# Designing a minibinder for a multidrug resistance operon repressor

The target is the multidrug resistance operon repressor from Eubacteriales.

Target sequence: MINEKDTVAGSRCMCGCGEPGMEPLQMYFSVIYRHGRVMHDKAMKQFGLTGQQMGYLKNINAAPGLSQEELAKQMHIDKGAVAKSLKVLVKKGYVIRKRNPDDKRAYCLFPTEKAEGIKRRGEKHFNEFEREITKGLTEEERETLGRLLGIVTDNIAKMLERGDL

Starting binder: GLLSLDELQAILDEMVAILAELKAGGSPEARRLYKQLTAVAVELAKNIVDLEEALEDGTLDEAAFEARQDPIMKAYGEFMPKYREWRKQQ

Predicted structure:
Amino acid sequence: MINEKDTVAGSRCMCGCGEPGMEPLQMYFSVIYRHGRVMHDKAMKQFGLTGQQMGYLKNINAAPGLSQEELAKQMHIDKGAVAKSLKVLVKKGYVIRKRNPDDKRAYCLFPTEKAEGIKRRGEKHFNEFEREITKGLTEEERETLGRLLGIVTDNIAKMLERGDL
Amino acid sequence: GLLSLDELQAILDEMVAILAELKAGGSPEARRLYKQLTAVAVELAKNIVDLEEALEDGTLDEAAFEARQDPIMKAYGEFMPKYREWRKQQ
């Protein structure tokens, strides 16, 4: 009997060994996220950004003055990781970060014209990516998938709020 | 001399308030002033982050930071009379 530690990748395919749709959902999420991240990072490299950093700019563009803590909460990302990435965005001229005068521990975030100027090109990439990965789905299937993924996303967000992780 | 983090932050707060006013103004002159001040505010924001890091790391070179702050403060000083004149006409 081969235990999981002795399984060699490629000789015991841990993915694609079953029929379509029979794999654990976690496998599909992992594949989509991992490869999607590579593609997003490649597309955003022309701006000196990662795909995640472009996501920060989308939120800041939509809500100038958004706090650093609010951004971390909205994106469900660790506060320290957000702070580190925001320093990069400041140094690249995309964001002005200023201290809240009433709470010197809190930061407020403002987009620059540079950030506003790349908004459309970022949106185009993510829209095209979504269109490509949903090819072969009907409009009803796409809508259903979105609804079902929304439920799954809400469940993990609730786990984070309870501190289950 | 070298401006403190609190002093730099107060200056940046002033710049952000002015930028908000200029953006709401909407005229060609307001847009030109907005672009000019944005460039200064971006450099000040960078300087603040770098100074925070240098203070945390114990690697502060006061002369180097003062030399970097000088052109930022000069650019702001050149901007302010233009802004005051624009504001009088509002």

Nothing here has been measured: every structure and every effect on binding is a computed prediction.

## Helix 2's near end and the target's strands

The first mutant is Y34H. The binder's Y34 sits early in helix 2 and has no lasting contact with the target. The predicted effect on binding is strongly unfavorable. The binder docks differently, with H34 against the target's P64. The contacts don't explain why the pose moves, and the starting design remains the template for the next swap.

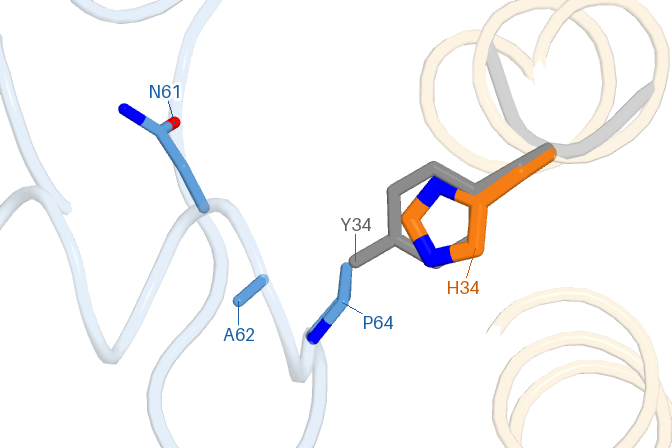
Y34H near target N61, A62 and P64, with the old binder overlaid on the new pose, the old side chain in gray, the new one in orange and target residues in blue. In every panel, a dashed line is a polar contact in that particular model; some don't hold up in repeat predictions, and the text doesn't count them.

Next is D13P+K46L. The binder's D13, on helix 1, forms a salt bridge with target K98, while its K46, on helix 2, lies against target K91. This complex is predicted to bind far less tightly than the template, and no reliable pose emerges. Proline tends to break helices, which makes it a suspect, but either swap could be responsible.

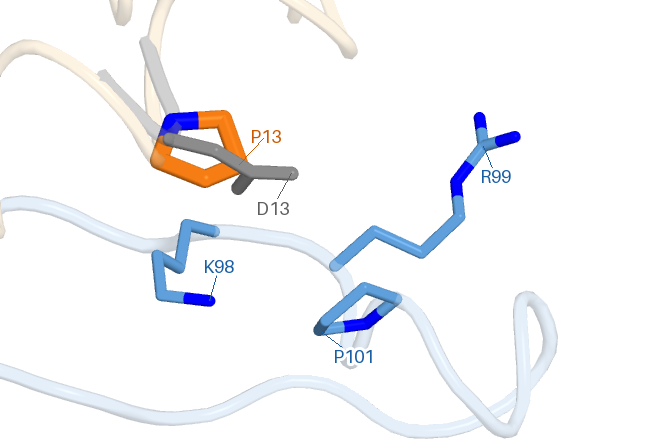
D13P overlaid on the template's pose, beside target K98, R99 and P101.

Q9E changes a helix 1 residue that rests against the target's R99, on a strand, and hydrogen-bonds to its backbone. The modelled effect is favorable, and Q9E joins the template. E9 keeps those same contacts, and the binder's Y34 now reaches target E113. Glutamate has nearly the shape of glutamine, so it probably preserves the fit while adding negative charge beside a strand rich in arginine and lysine.

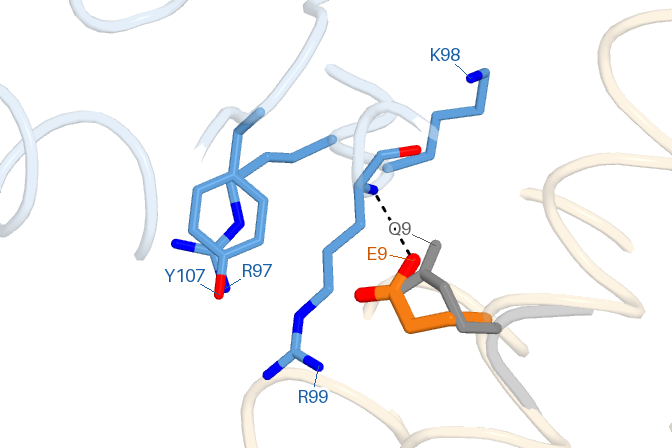
Q9E with target R97, K98, R99 and Y107.

D13F+E52K replaces an acid on each binder helix. D13 bridges to target K98 and also touches P101, while E52 bridges to target R97 and hydrogen-bonds to Y107. Predicted affinity falls sharply, and the mutant finds no dependable placement. Removing acids and adding a lysine plausibly works against this positive surface, though the pair can't tell us each swap's share.

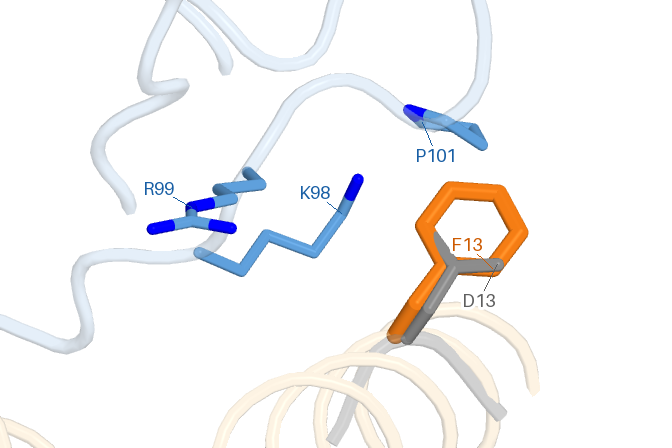
D13F superimposed on the template's pose, with target K98, R99 and P101.

## Across the two binder helices

E53F puts an aromatic ring on helix 2, where the binder's glutamate forms a salt bridge with K91 on a target helix. The prediction is a large setback. F53 leans on target K87 instead, and the binder's V49 loses touch with K91. A ring can lie along a lysine's carbon chain, but that seems a poor substitute for pairing with its charge.

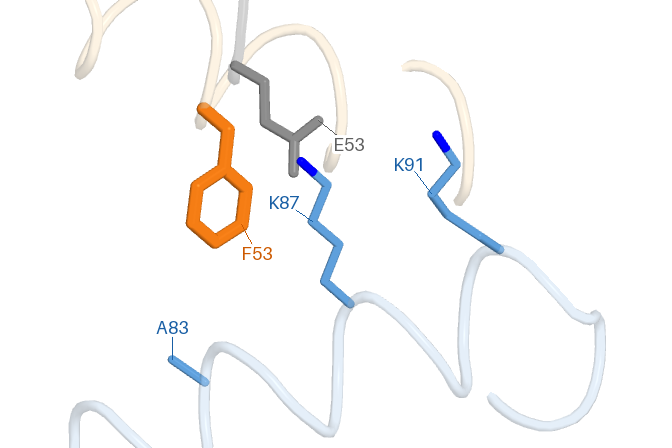
E53F among target A83, K87 and K91.

In E9N+K35A, the binder gives up E9, which holds the backbone of target R99, and K35, which sits against target E113. The computed effect is strongly unfavorable, with no trustworthy pose. Asparagine may be too short to reach that backbone, and alanine removes most of the side chain at 35. Neither swap is tested separately here.

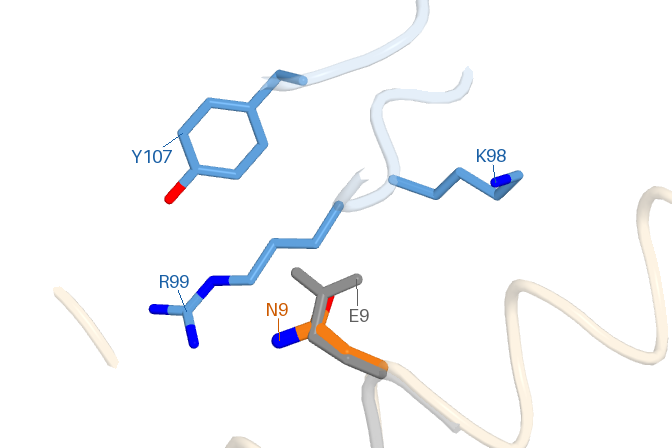
E9N overlaid on the template's pose, near target K98, R99 and Y107.

L19Q changes a helix 1 leucine that only grazes the target's I96. The mutant is expected to bind about as tightly as the template, and the swap is not kept. Q19 brushes I96 just as lightly. Elsewhere, binder K35 and E52 gain salt bridges to target E113 and K87, respectively, while binder Y34 slips off E113. Position 19 is probably too peripheral for its polarity to matter much.

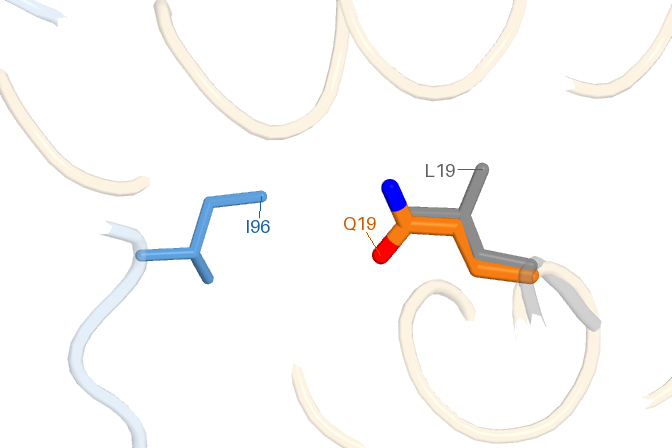
L19Q next to target I96.

E9R+D13N alters neighboring turns of helix 1, where E9 meets target R99 and D13 meets target K98 and P101. The modelled effect is severely detrimental, and the binder has no convincing pose. Together the swaps turn an acidic patch into a positive one facing lysine and arginine. Repulsion is a likely cause, although the blame can't be divided.

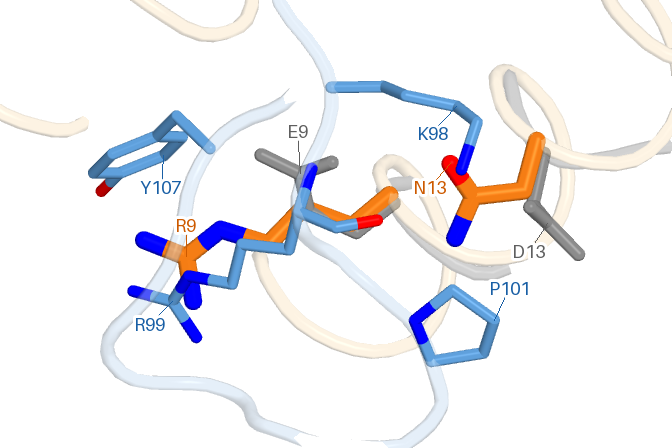
E9R+D13N superimposed on the template's pose, with target K98, R99, P101 and Y107.

L12D swaps a helix 1 leucine that nestles against target I96 and K98. Predicted affinity is greatly diminished, and the complex can't be placed with any certainty. Leucine presumably covers I96 and the carbon chain of K98, whereas a short, charged aspartate would be costly to bury there. Even beside a lysine, an acid can be a poor fit.

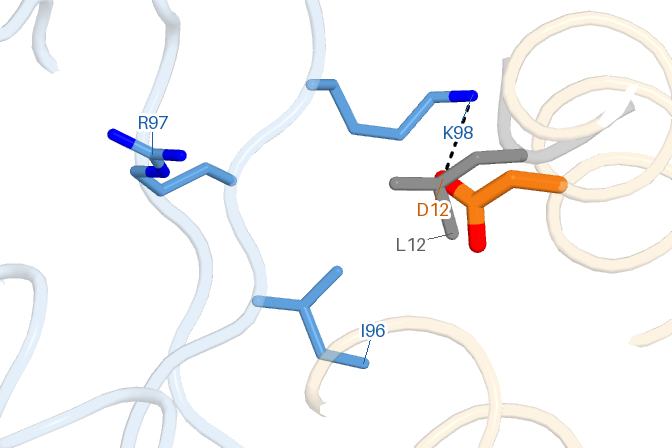
L12D beside target I96, R97 and K98.

## Along helix 2

Y34H+A41I revisits position 34, now that the binder's tyrosine lies against target E113, and enlarges A41, which just skims target I96. In the prediction, this is a setback. I41 makes fuller contact with I96, while H34 only brushes E113. The binder's E52 and E56 gain salt bridges to target K87, but helix 1 loosens: D13 no longer rests against target K98, V16 leaves F110, and K23 loses its bridge to E116. The larger isoleucine may wedge helix 1 away, though the histidine could also contribute.

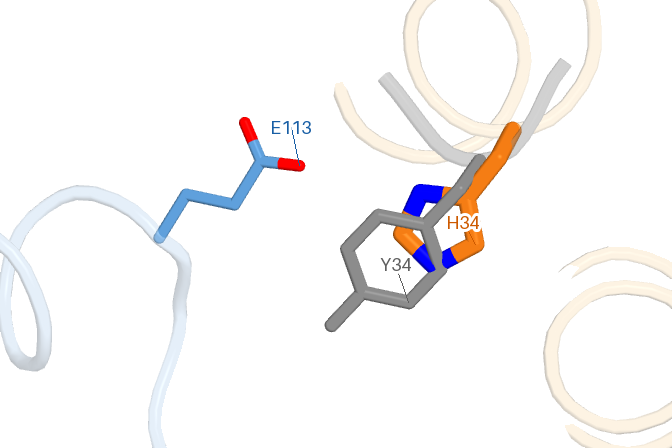
Y34H with target E113.

K46E+E56V changes the binder's K46, which lies along target K91, and its E56, which is at the very edge of contact with target K87. The predicted effect is strongly unfavorable. E46 still touches K91 but forms no salt bridge, and V56 has no consistent partner. Binder Y34 and V42 also lose contact with target E113 and I96, respectively. An acid beside K91 looks attractive on paper, and these contacts don't clearly explain so large a drop or say which swap causes it.

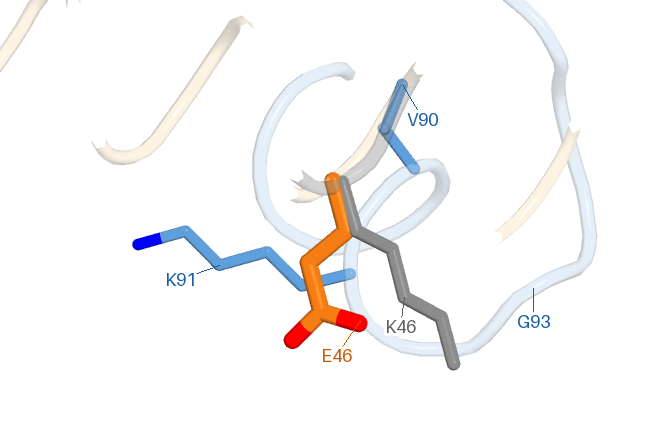
K46E near target V90, K91 and G93.

E56D keeps the charge but shortens the binder side chain that grazes target K87. The modelled complex holds about as tightly as the template, which stays unchanged. D56 has no regular contact with the target, suggesting that the light touch on K87 is worth little. Whether the charge itself matters remains open.

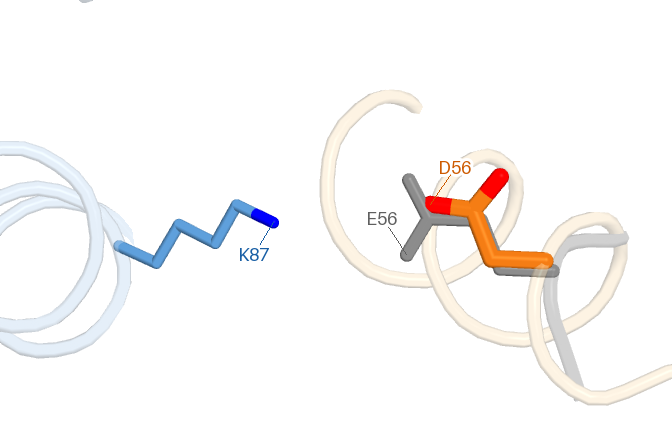
E56D and target K87.

K46Y changes just the binder lysine that runs alongside target K91. Its computed effect on binding is highly detrimental, and no credible pose is found. Mutants with leucine, glutamate and tyrosine here have now all fared badly, although only tyrosine was tried alone. Lysine's long, flexible chain may suit this spot in a way the others don't, but that is a guess.

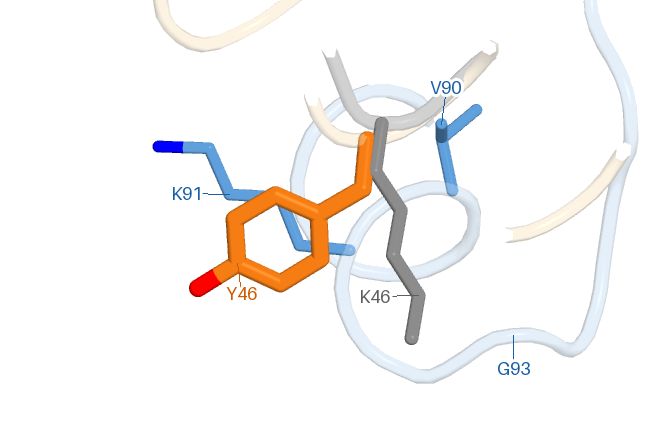
K46Y overlaid on the template's pose, by target V90, K91 and G93.

## Around the target's E113 and its basic strand

Y34H+T38D changes adjacent turns of helix 2. The binder's Y34 rests against target E113, and its T38 has no persistent partner. Predicted affinity improves, and both swaps enter the template. H34 touches E113 and hydrogen-bonds to it. D38 sits against target T112 and E113 and hydrogen-bonds to the backbone of E113. Meanwhile, binder V42 and V49 let go of target I96 and K91, respectively.

E113 lies in a helix just after the loop residue T112, and aspartate is well suited to accepting hydrogen bonds from exposed backbone NH groups at the start of a helix. That may be what happens here. Y34H fared poorly in both earlier settings, but T38D was never tried alone, so the gain belongs to the pair.

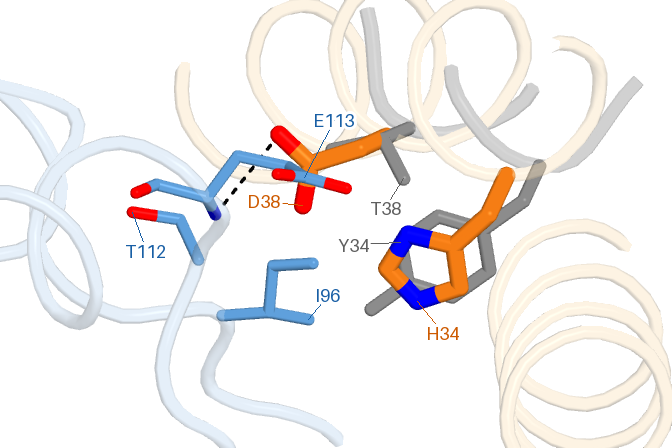
Y34H+T38D with target I96, T112 and E113.

E52K now comes on its own. In this template, the binder's E52 forms salt bridges with target R97 and R99 and a hydrogen bond with Y107. The prediction is a setback. K52 still hydrogen-bonds to Y107, but the bridges disappear, and binder E9 picks up one to R99. Lysine can evidently serve the tyrosine, so the loss probably comes from facing arginines with a positive charge.

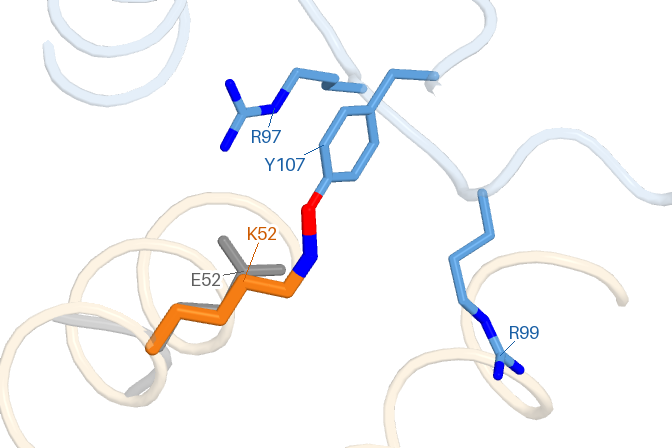
E52K among target R97, R99 and Y107.

D13T removes the helix 1 charge that pairs with target K98, a residue the aspartate also leans against. The expected effect on binding is neutral, and the template keeps D13. T13 stays against K98 without a salt bridge, so that bridge appears dispensable. The earlier mutants with proline, phenylalanine or asparagine here each carried a second swap, and their losses can't be pinned on this charge alone.

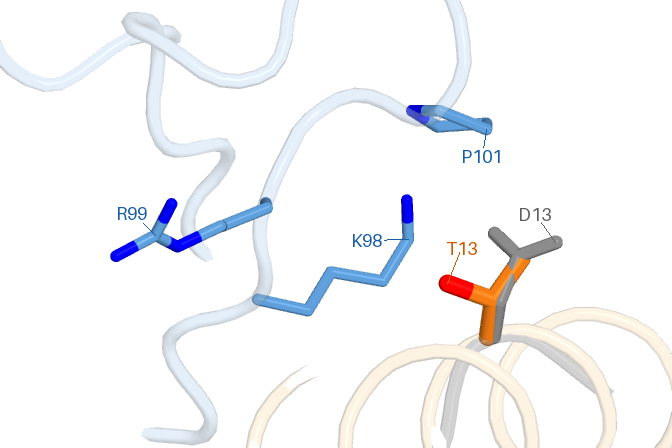
D13T beside target K98, R99 and P101.

## The helix 2 positions facing K91 and E113

E53W places a large aromatic where the binder's glutamate bridges to target K91. The complex is predicted to bind less tightly than the template. Like phenylalanine before it, W53 lies against target K87 and gives up the bridge. Both results suggest that this position does better pairing with a charge than adding hydrophobic surface.

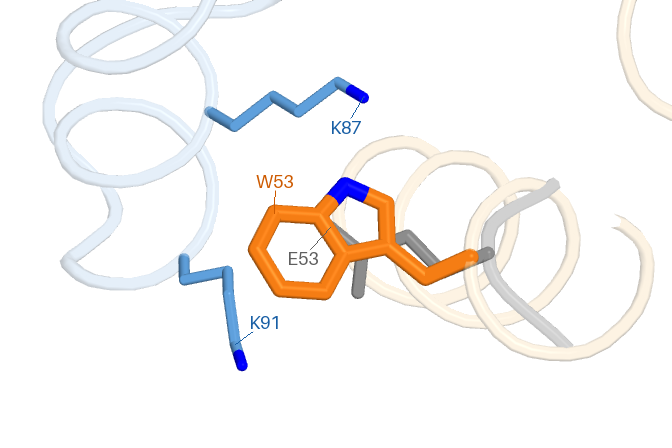
E53W with target K87 and K91.

K35Q changes a binder lysine that now makes only glancing contact with target E113. The modelled effect is neutral, and the swap is not carried forward. Q35 settles against E113 and gains a hydrogen bond to it involving the backbone, but the binder's D38 now sits close to that glutamate's like charge. The new bond and the repulsion may roughly cancel.

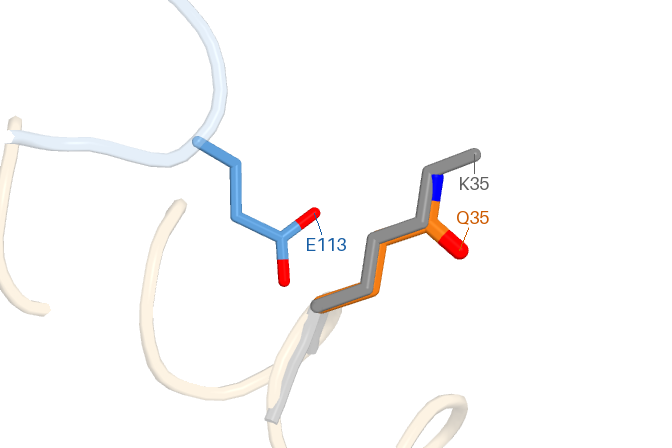
K35Q next to target E113.

## What this target wants from a binder

The best design carries Q9E+Y34H+T38D. It is predicted to bind far better than the starting binder, and its interface is modelled with confidence.

Final binder: GLLSLDELEAILDEMVAILAELKAGGSPEARRLHKQLDAVAVELAKNIVDLEEALEDGTLDEAAFEARQDPIMKAYGEFMPKYREWRKQQ

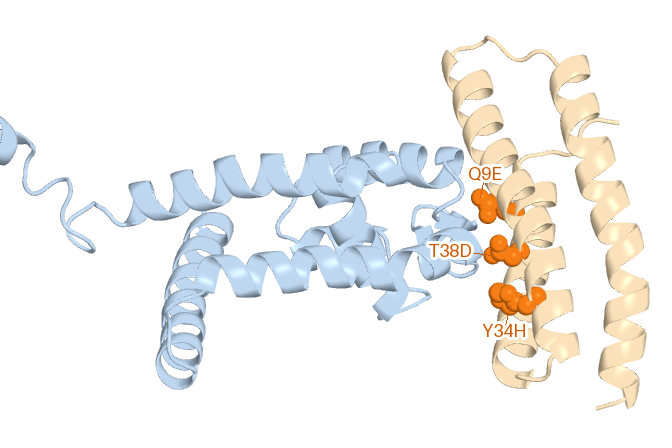
The whole final complex, with the target in pale blue, the binder in pale orange and the side chains that differ from the start as orange spheres.

The predictions favor acids facing the target's basic residues. Single swaps support binder E9 at target R99, E52 at R97, R99 and Y107, and E53 at K91. Binder D6, bridging to R99 and K104, and D50, bridging to K91, fit the same pattern but were never varied. Neither was binder K23, which pairs with target E116.

Between these charges, the models favor nonpolar contact. Binder L12 against target I96 and K98 is the tested case. The final design also places V16 against target K98 and F110, V42 against T112, A45 against I96, and V49 against K87 and V90. At target T112 and E113, the predictions favor hydrogen bonding from H34 and D38 together, and beside target K91 they favor leaving binder K46 in place.

There is some freedom at the edges, where D13T, L19Q, K35Q and E56D each leave predicted binding about the same. The changes to avoid, by these predictions, are an acid at 12, tyrosine at 46, a positive charge at 52, aromatics at 53, and histidine at 34 without its aspartate partner. Shortening E9, reversing its charge or enlarging A41 also looks risky, though those swaps were only tried alongside others.